# Side-chain variation in a minibinder against a bacterial recombinase

The target was a bacterial tyrosine-type recombinase/integrase.

Target sequence: MKALYGSPKKQNLRAITKEERFKELLLAIENYNGNIFTKVALQISPYLFLRSANIRNLEWSEIDFKNLKIIIPPNKMKGGEDFIIPLNKSVIKLFEFIKPFSFHNSKYVFPSDISKSKTMSENTLNQAIKRLGFGDEMVFHGFRTTASTLLYEFKNLHGQDSEVIELCLDHRERNNVKATYRLNDRKLLMQYWSDYIDKLKGII

Starting binder sequence: SELEEELADAREWYGAQQESFRMYLRGEGGTPPIPEYIREWERTLRDMRAKMRRLRRAIARARQ

This is the structural model for those sequences.
């Protein structure tokens, strides 16, 4: 008998993994007419596919604009190492857009619409996806499943191995992996993924 | 009350957004003004004013 009774399960119950439907979601996000912080969080998340907590609690001090990366500190990560996320042109543009809205009045990139000193809830992001008409097929965590599924399908196109894909998803089995391990390969994969999204959106 | 705290927070947010918009229009954030983003900002400010009006009406009704 399996000892899984009552155990937590399935974090990615609903995710869009088909390219044409994912394109429709990406285009729908551009027309989101709710809170500006929620909109930009949704616009950035397909590119970065970070966990909800990492997006919602992102601080301006964690963005290194000079060296074009996000550095998530060890206290937000299991394993005692920074998590480095390379930034691409489309994500940089989105951060530059939202910067005037929150940089001077909050430590958070995406503060709550309730208080500048709080962040939005995970339910806020899921309700926004529902408001766009995708609630039956997608939850916010689904952007990670989408990216994982499509990047594995596209291995022959981007040329990166499974380890690089898993590193970009922060899927490390051991805590002793240095933050810079295979960073150049991760940068190339994140650039491929950014270009893929931009093509779907008709930007390039 | 919860409504009065919510109105105070909404007022603080509105003031902060007004200040940030003025800085943006002056280029003080290092970003040149983009007309499409100005329209989004003006919509945001308009929505915040509407929220404050709704909160003030709700407070008035709760005091009856």
């Amino acid at each position: 008998m399996k000892a899984l009774y009552g155990s937590p399960k399935k974090q990615n119950l609903r995710a869009i993994t088909k390219e044409e439907r994912f394109k429709e979601l990406l285009l729908a996000i551009e027309n989101y007419n709710g809170n500006i912080f929620t909109k930009v969080a949704l616009q950035i998340s397909p590119y970065l596919f970070l966990r909800s907590a990492n997006i919602r609690n992102l601080e301006w001090s964690e963005i290194d604009f000079k060296n074009l990366k996000i550095i998530i500190p060890p206290n937000k990560m299991k394993g005692g190492e920074d998590f480095i996320i390379p930034l691409n042109k489309s994500v940089i543009k989105l951060f530059e857009f939202i910067k005037p809205f929150s940089f001077h009045n909050s430590k958070y990139v995406f503060p709550s619409d309730i208080s500048k000193s709080k962040t939005m809830s995970e339910n806020t992001l899921n309700q926004a996806i529902k408001r766009l008409g995708f609630g039956d097929e997608m939850v916010f965590h689904g952007f990670r499943t989408t990216a994982s599924t499509l990047l594995y399908e596209f291995k022959n196109l981007h040329g990166q191995d499974s380890e690089v894909i898993e590193l970009c998803l922060d899927h490390r089995e051991r805590n002793n992996v240095k933050a810079t391990y295979r960073l150049n390969d991760r940068k190339l994969l994140m650039q491929y993924w950014s270009d893929y999204i931009d093509k779907l959106k008709g930007i390039i | 009350s919860e409504l009065e705290e919510e109105l105070a927070d909404a007022r603080e947010w509105y003031g902060a957004q007004q200040e940030s918009f003025r800085m943006y229009l002056r280029g003080e954030g290092g970003t040149p003004p983009i007309p499409e983003y100005i329209r989004e900002w003006e919509r945001t400010l308009r929505d915040m004013r509407a929220k404050m009006r709704r909160l003030r009406r709700a407070i008035a009704r709760a005091r009856q």

All structures and binding effects described here were predicted by computation, and none was measured.

(1) The first step, Y37A in the binder's second helix, was computed to be strongly favorable. Alanine kept the contact that tyrosine had made with target F97. In addition, binder E40 came to rest against target F101, and binder K51 formed a salt bridge with target D113. The bulky ring had probably held the helix away from the target, whereas a methyl group let it settle closer. This variant became the incumbent.

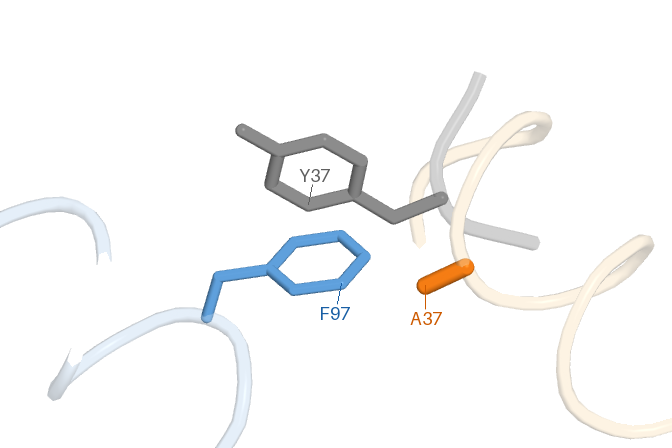
Binder mutation Y37A beside target F97, with the old side chain in gray, the new one in orange and the target residue in blue. These views use one predicted model apiece and draw its polar contacts as dashes; only those that persist from model to model count as bonds in the text.

(2) D9V/E40D was expected to reduce affinity and was not kept. In the first helix, valine touched target S115 as aspartate had. The shorter acid at binder position 40 retained target I36 and paired with target K39, but no longer reached target F101. New contacts appeared elsewhere, while binder E12 and A16 parted from target K116 and N105, respectively. The losses may have outweighed the gains, though neither mutation could be blamed individually.

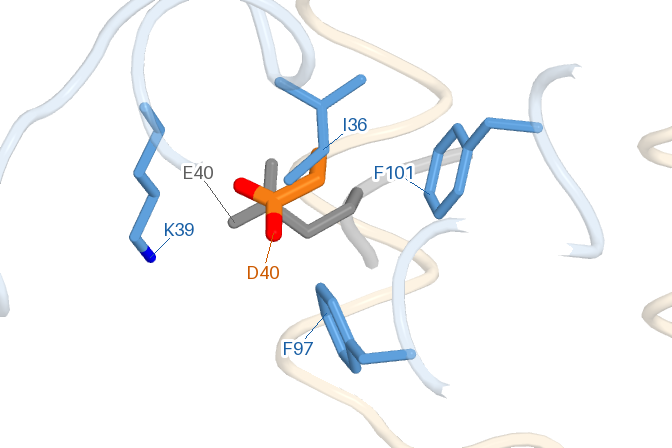
Binder mutation E40D with target I36, K39, F97 and F101.

(3) D9T left predicted affinity essentially unchanged, and the incumbent stood. Threonine lay against target S115 just as aspartate had, suggesting that this contact did not need a negative charge. Elsewhere, binder I34 met target F97, while the salt bridge from binder K51 to target D113 disappeared.

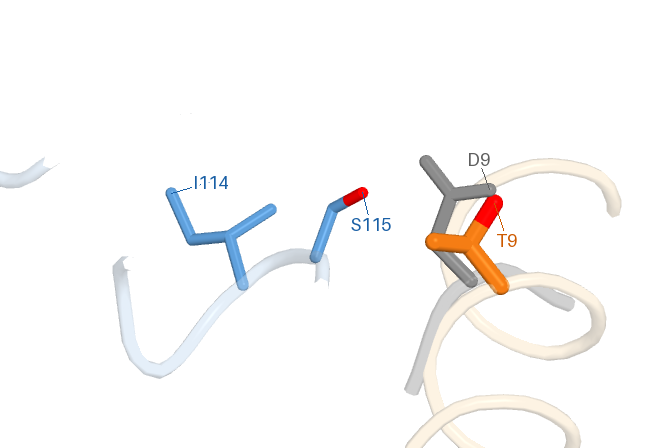
Binder mutation D9T with target I114 and S115.

(4) The pair S20Y/E40I was computed to be strongly unfavorable and was discarded. In the incumbent, S20 of the first helix hydrogen-bonded to target N105, and E40 leaned on target I36 and F101. The variant could not be placed reliably on the target, so its contacts were unknown. A large ring in place of serine might have crowded the interface, but the step did not separate the mutations.

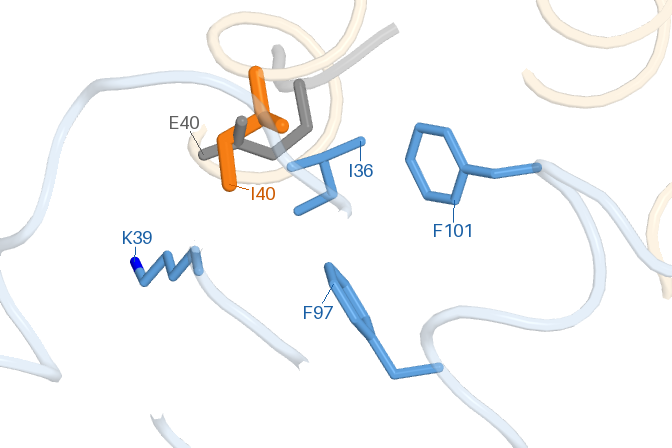
Binder mutation E40I with target I36, K39, F97 and F101.

(5) A16V, in the first helix, was expected to reduce affinity, so alanine stayed. Valine still touched target N105, but binder D9 lost target S115, and binder E12 lost both its packing and its salt bridge with target K116. The branched side chain plausibly needed more room than the site offered and eased the preceding helical turns away from the target loop.

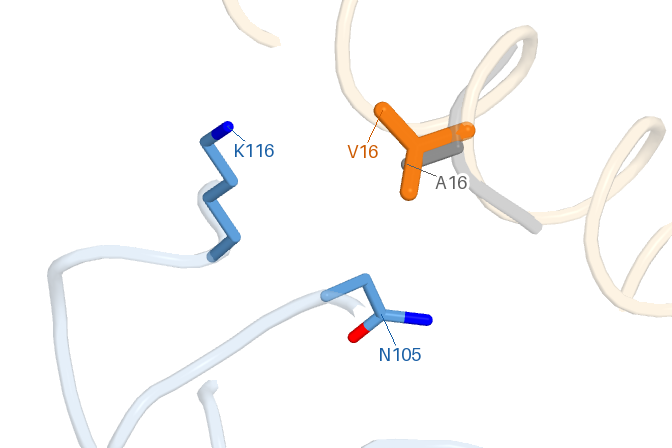
Binder mutation A16V with target N105 and K116.

(6) E6Q/A10L, near the start of the first helix, was expected to enhance affinity and was carried forward. Alanine had only grazed target I114, whereas leucine nestled against it, and the two residues formed a hydrogen bond between their backbones. Glutamine brushed the same isoleucine, where glutamate had made no lasting contact. Binder W13 also exchanged target D113 for I114. Better burial of this hydrophobic loop residue was a likely explanation, although the credit belonged to the pair.

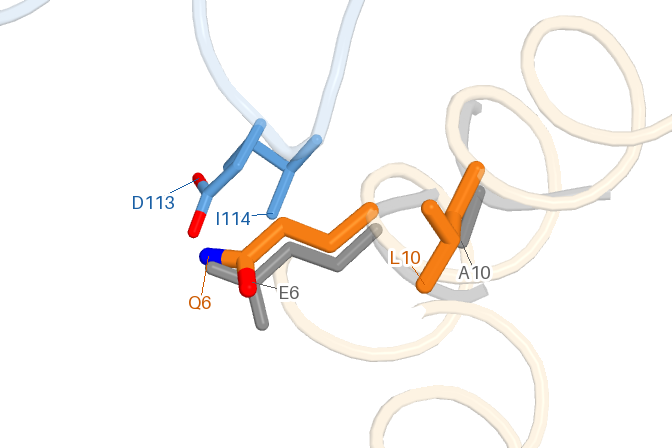
Binder mutations A10L and E6Q with target D113 and I114.

(7) E12A/E36D was computed to be unfavorable and was set aside. Binder E12 had lain along target K116 and paired with its charge, and alanine did neither. In the second helix, aspartate fell short of target F97, which binder E36 had reached. Binder L10 also lost its packing against target I114. Both shortened side chains gave up contacts, so either could have contributed.

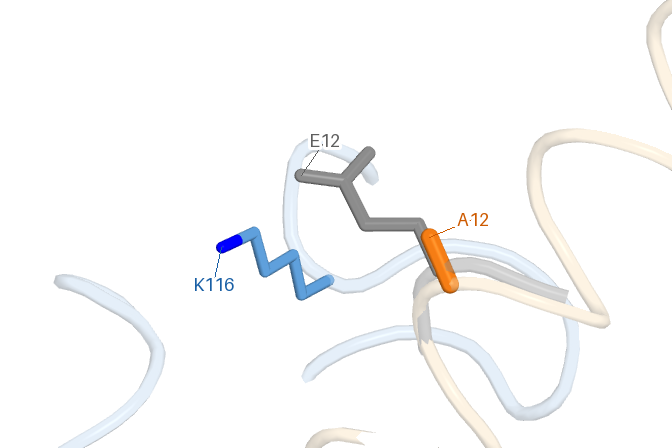
Binder mutation E12A with target K116.

(8) E36L was computed to be neutral and was not adopted. Leucine met target F97 as glutamate had. The aromatic ring seemed to accept either the methylene groups of glutamate or a fully aliphatic side chain, with no evident reward for the added hydrophobicity.

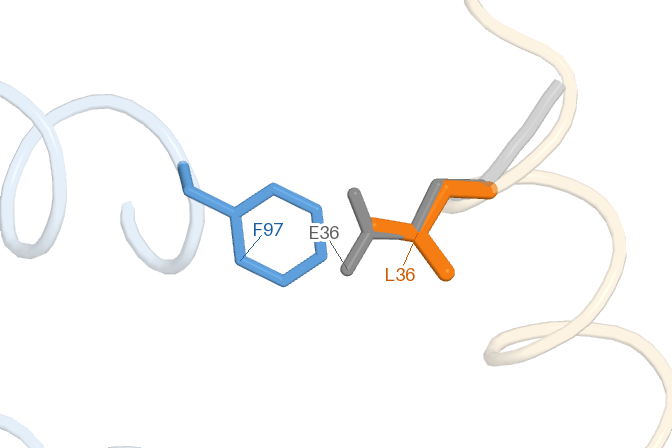
Binder mutation E36L with target F97.

(9) W13F/W41F, one mutation in each helix, was expected to enhance affinity and gave the next incumbent. Binder F13 retained target F37, P111, S115 and K116, while giving up the tryptophan's contacts with target N105 and I114 and its hydrogen bond to the backbone of target S112. Binder F41 preserved the contacts with target P100 and F101. New hydrogen bonds joined binder Q17 to target N105 and binder R43 to the backbone of target G34. The smaller rings may together have let the helices seat more snugly.

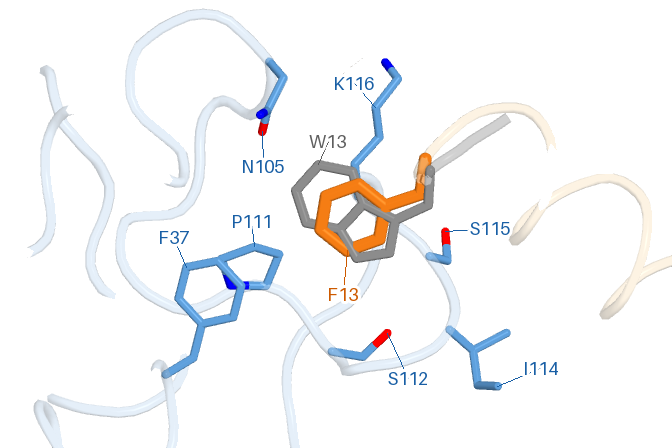
Binder mutation W13F with target F37, N105, P111, S112, I114, S115 and K116.

(10) F13L was computed to be unfavorable, and phenylalanine was retained. Leucine touched target I114, S115 and K116 but missed F37 and P111. Nearby, binder D9 lost target S115, and binder L10 lost both its packing and its backbone hydrogen bond with target I114. Since tryptophan and phenylalanine had each reached target F37 and P111, an aromatic ring appeared better suited to spanning this site.

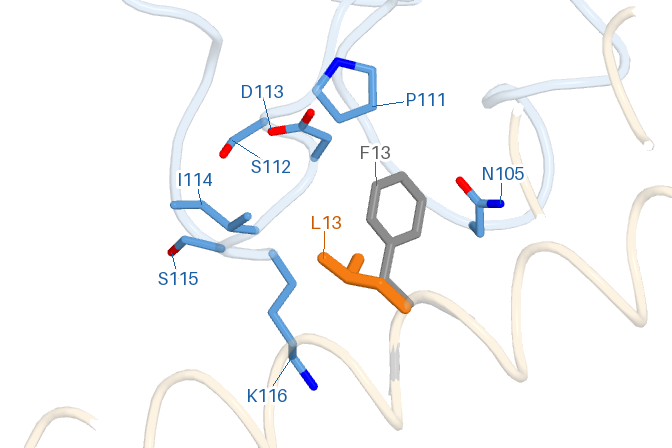
Binder mutation F13L with target N105 and the stretch from P111 to K116.

(11) Y24E/E36D was expected to reduce affinity sharply and was rejected. Binder Y24 had covered target P100, and binder E36 had touched target F97, but no dependable binding geometry emerged for the variant. Aromatic rings pack well against proline, and a charged glutamate would be a poor substitute. However, E36D had also been part of the unfavorable seventh step, so the loss could not be assigned to Y24E alone.

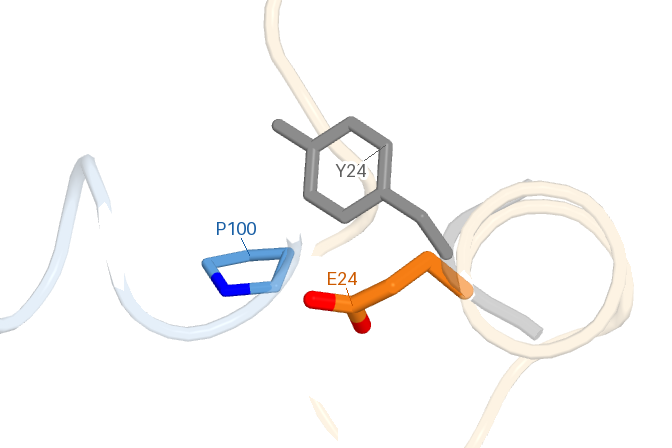
Binder mutation Y24E near target P100, with the variant superimposed on the earlier design's pose.

(12) For S20Y/F41M, the computed effect was strongly unfavorable, leaving the incumbent in place. Tyrosine traded the serine's hydrogen bond to target N105 for contact with target H104, while methionine kept the phenylalanine's partners, target P100 and F101. Binder F21 gained target F101, but binder M23 lost target H104, and binder A37 lost target F97 and F101. This pattern suggested that both helices had shifted.

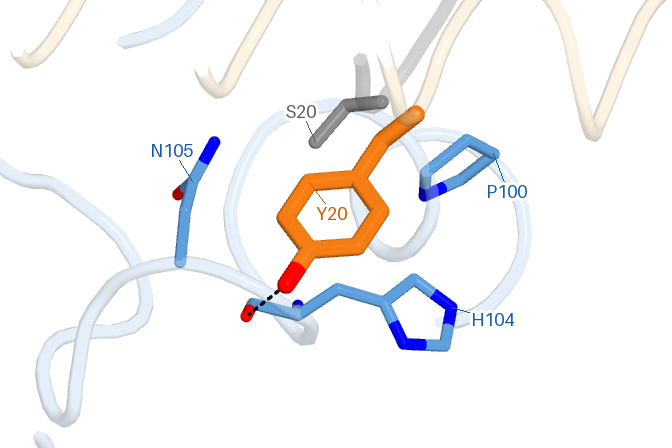
Binder mutation S20Y, from the double mutant, with target P100, H104 and N105.

(13) S20Y on its own was expected to reduce affinity greatly and was not retained. Tyrosine lay against target H104 and N105 and hydrogen-bonded to the H104 backbone. Yet target N105 lost its hydrogen bonds with binder positions 17 and 20, binder M23 left target H104, and binder A37 left target F97. The ring apparently made its own contacts by displacing those around it. This mutation sufficed for a large penalty and might explain much of steps 4 and 12.

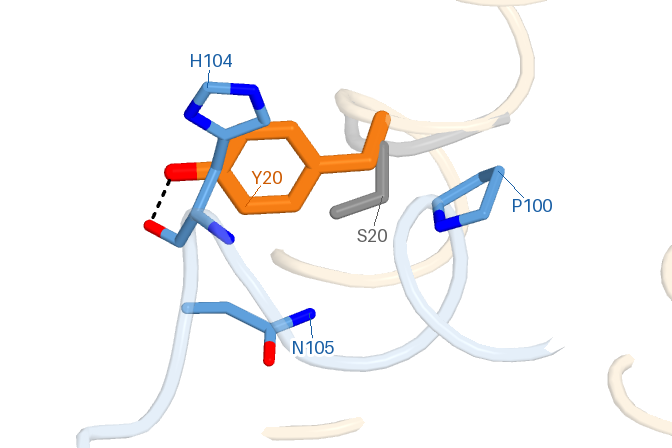
The single binder mutation S20Y with target P100, H104 and N105.

(14) Y24W/E36Y was computed to be unfavorable and went no further. Tryptophan stayed on target P100, and the new tyrosine kept the contact with target F97 while adding a hydrogen bond to target K39. The losses lay elsewhere, between binder F13 and target F37 and between binder A37 and target F101. One or both larger side chains may have disturbed the fit at these other sites.

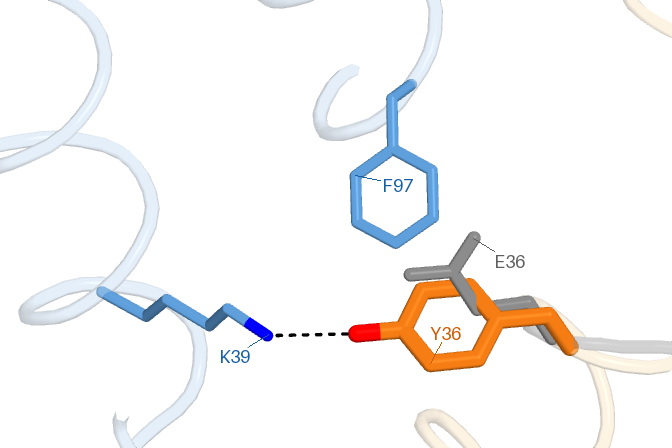
Binder mutation E36Y with target K39 and F97.

(15) With Q6E/K51S, affinity was expected to fall, and the incumbent was kept. Binder Q6 and K51 had both touched target I114, and the lysine had also formed a salt bridge with target D113. Neither replacement engaged the target consistently. Removing a positive charge and adding a negative one near an aspartate probably made the electrostatics less suitable, besides leaving the isoleucine less covered.

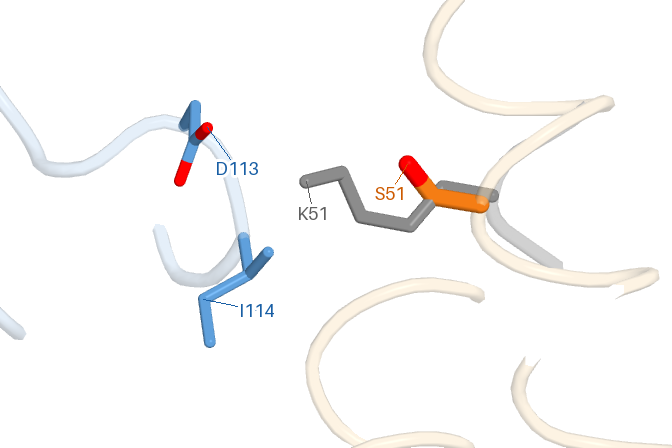
Binder mutation K51S with target D113 and I114.

(16) M23R/K51S was computed to be highly unfavorable and was dropped. In the incumbent, M23 rested against target H104, and K51 engaged target D113 and I114. The variant's placement was too uncertain for its contacts to be interpreted. The penalty exceeded that of the previous step, which shared K51S, hinting that arginine was a poor replacement for the nonpolar methionine, although M23R was not examined alone.

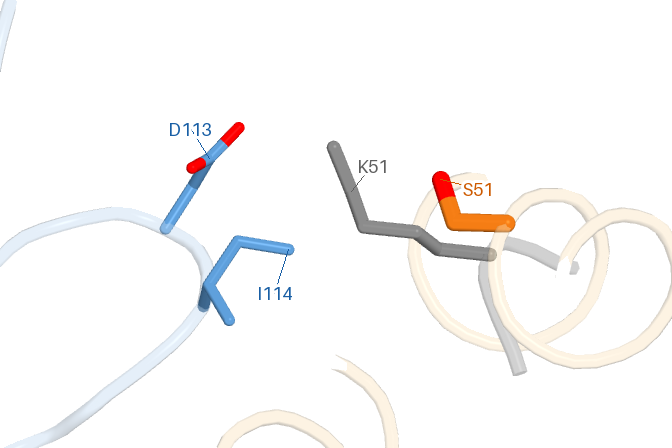
Binder mutation K51S near target D113 and I114, with the variant overlaid on the earlier design's pose.

(17) Q6W/F41L was expected to reduce affinity severely, and neither mutation was kept. Binder Q6 had bordered target I114, and binder F41 had lain against target P100 and F101. The variant yielded no trustworthy complex, so contacts could not explain the result. Excess bulk beside the target loop and loss of aromatic packing were both possible causes.

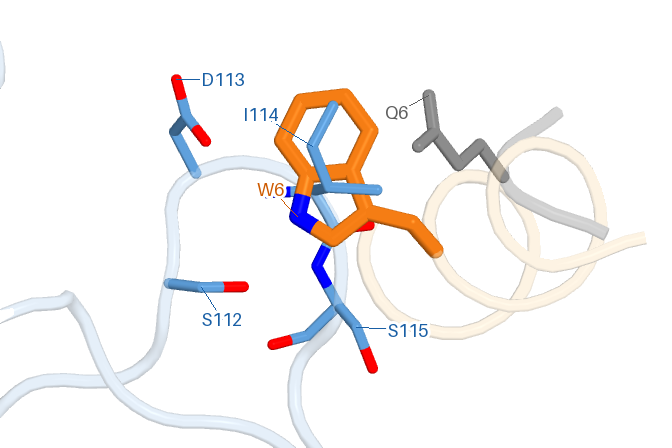
Binder mutation Q6W near target S112, D113, I114 and S115, with the variant placed on the earlier design's pose.

(18) E40M made no appreciable difference to predicted affinity, and glutamate remained. Methionine reached the same target residues, I36 and F101, although the hydrogen bond from binder Q17 to target N105 was lost. Together with the failure of aspartate to reach target F101 in step 2, this suggested that a long, flexible side chain mattered more here than charge.

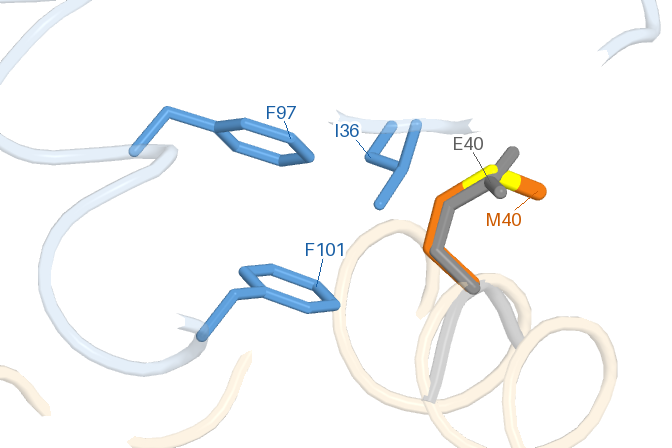
Binder mutation E40M with target I36, F97 and F101.

The best design in the series was the incumbent from step 9, which carried E6Q/A10L/W13F/Y37A/W41F. It was computed to be far more favorable than the start, and its interface was predicted with confidence.

Final binder sequence: SELEEQLADLREFYGAQQESFRMYLRGEGGTPPIPEAIREFERTLRDMRAKMRRLRRAIARARQ

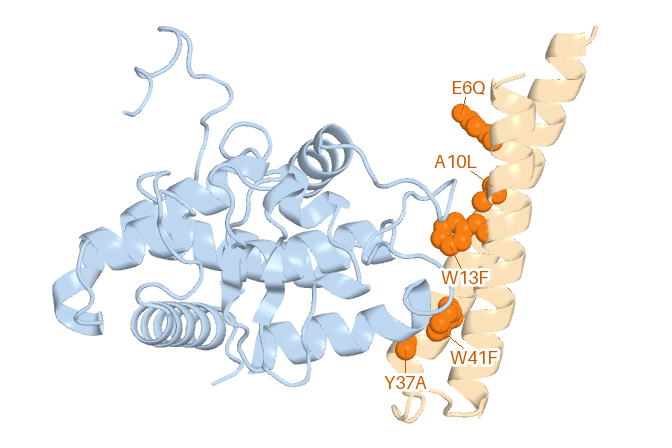
The whole final complex, with the target in pale blue, the binder in pale orange and the side chains that differ from the start as orange spheres.

Along the binder's first helix, the predictions favored an aromatic ring at position 13 against target F37 and P111, with Q6 and L10 together covering target I114 and with E12 pairing with target K116. Beside target N105 they favored small residues, alanine at binder position 16 and serine at 20, the latter joining binder Q17 in hydrogen-bonding to it. Binder M23 and Y24 covered target H104 and P100, although the evidence for keeping them, as for E12, came only from paired mutations.

Along the second helix, the clearest preference was for alanine over tyrosine at binder position 37, facing target F97 and F101. The favored arrangement also had a long side chain at binder position 40, phenylalanine at 41 (introduced together with F13), R43 bonded to the backbone of target N33 and G34, and K51 opposite target D113. Binder positions 9, 36 and 40 tolerated threonine, leucine and methionine, respectively. The predictions argued against added bulk at binder positions 16, 20 and 37, loss of the ring at 13 and, less certainly, removal of the salt bridges at 12 and 51.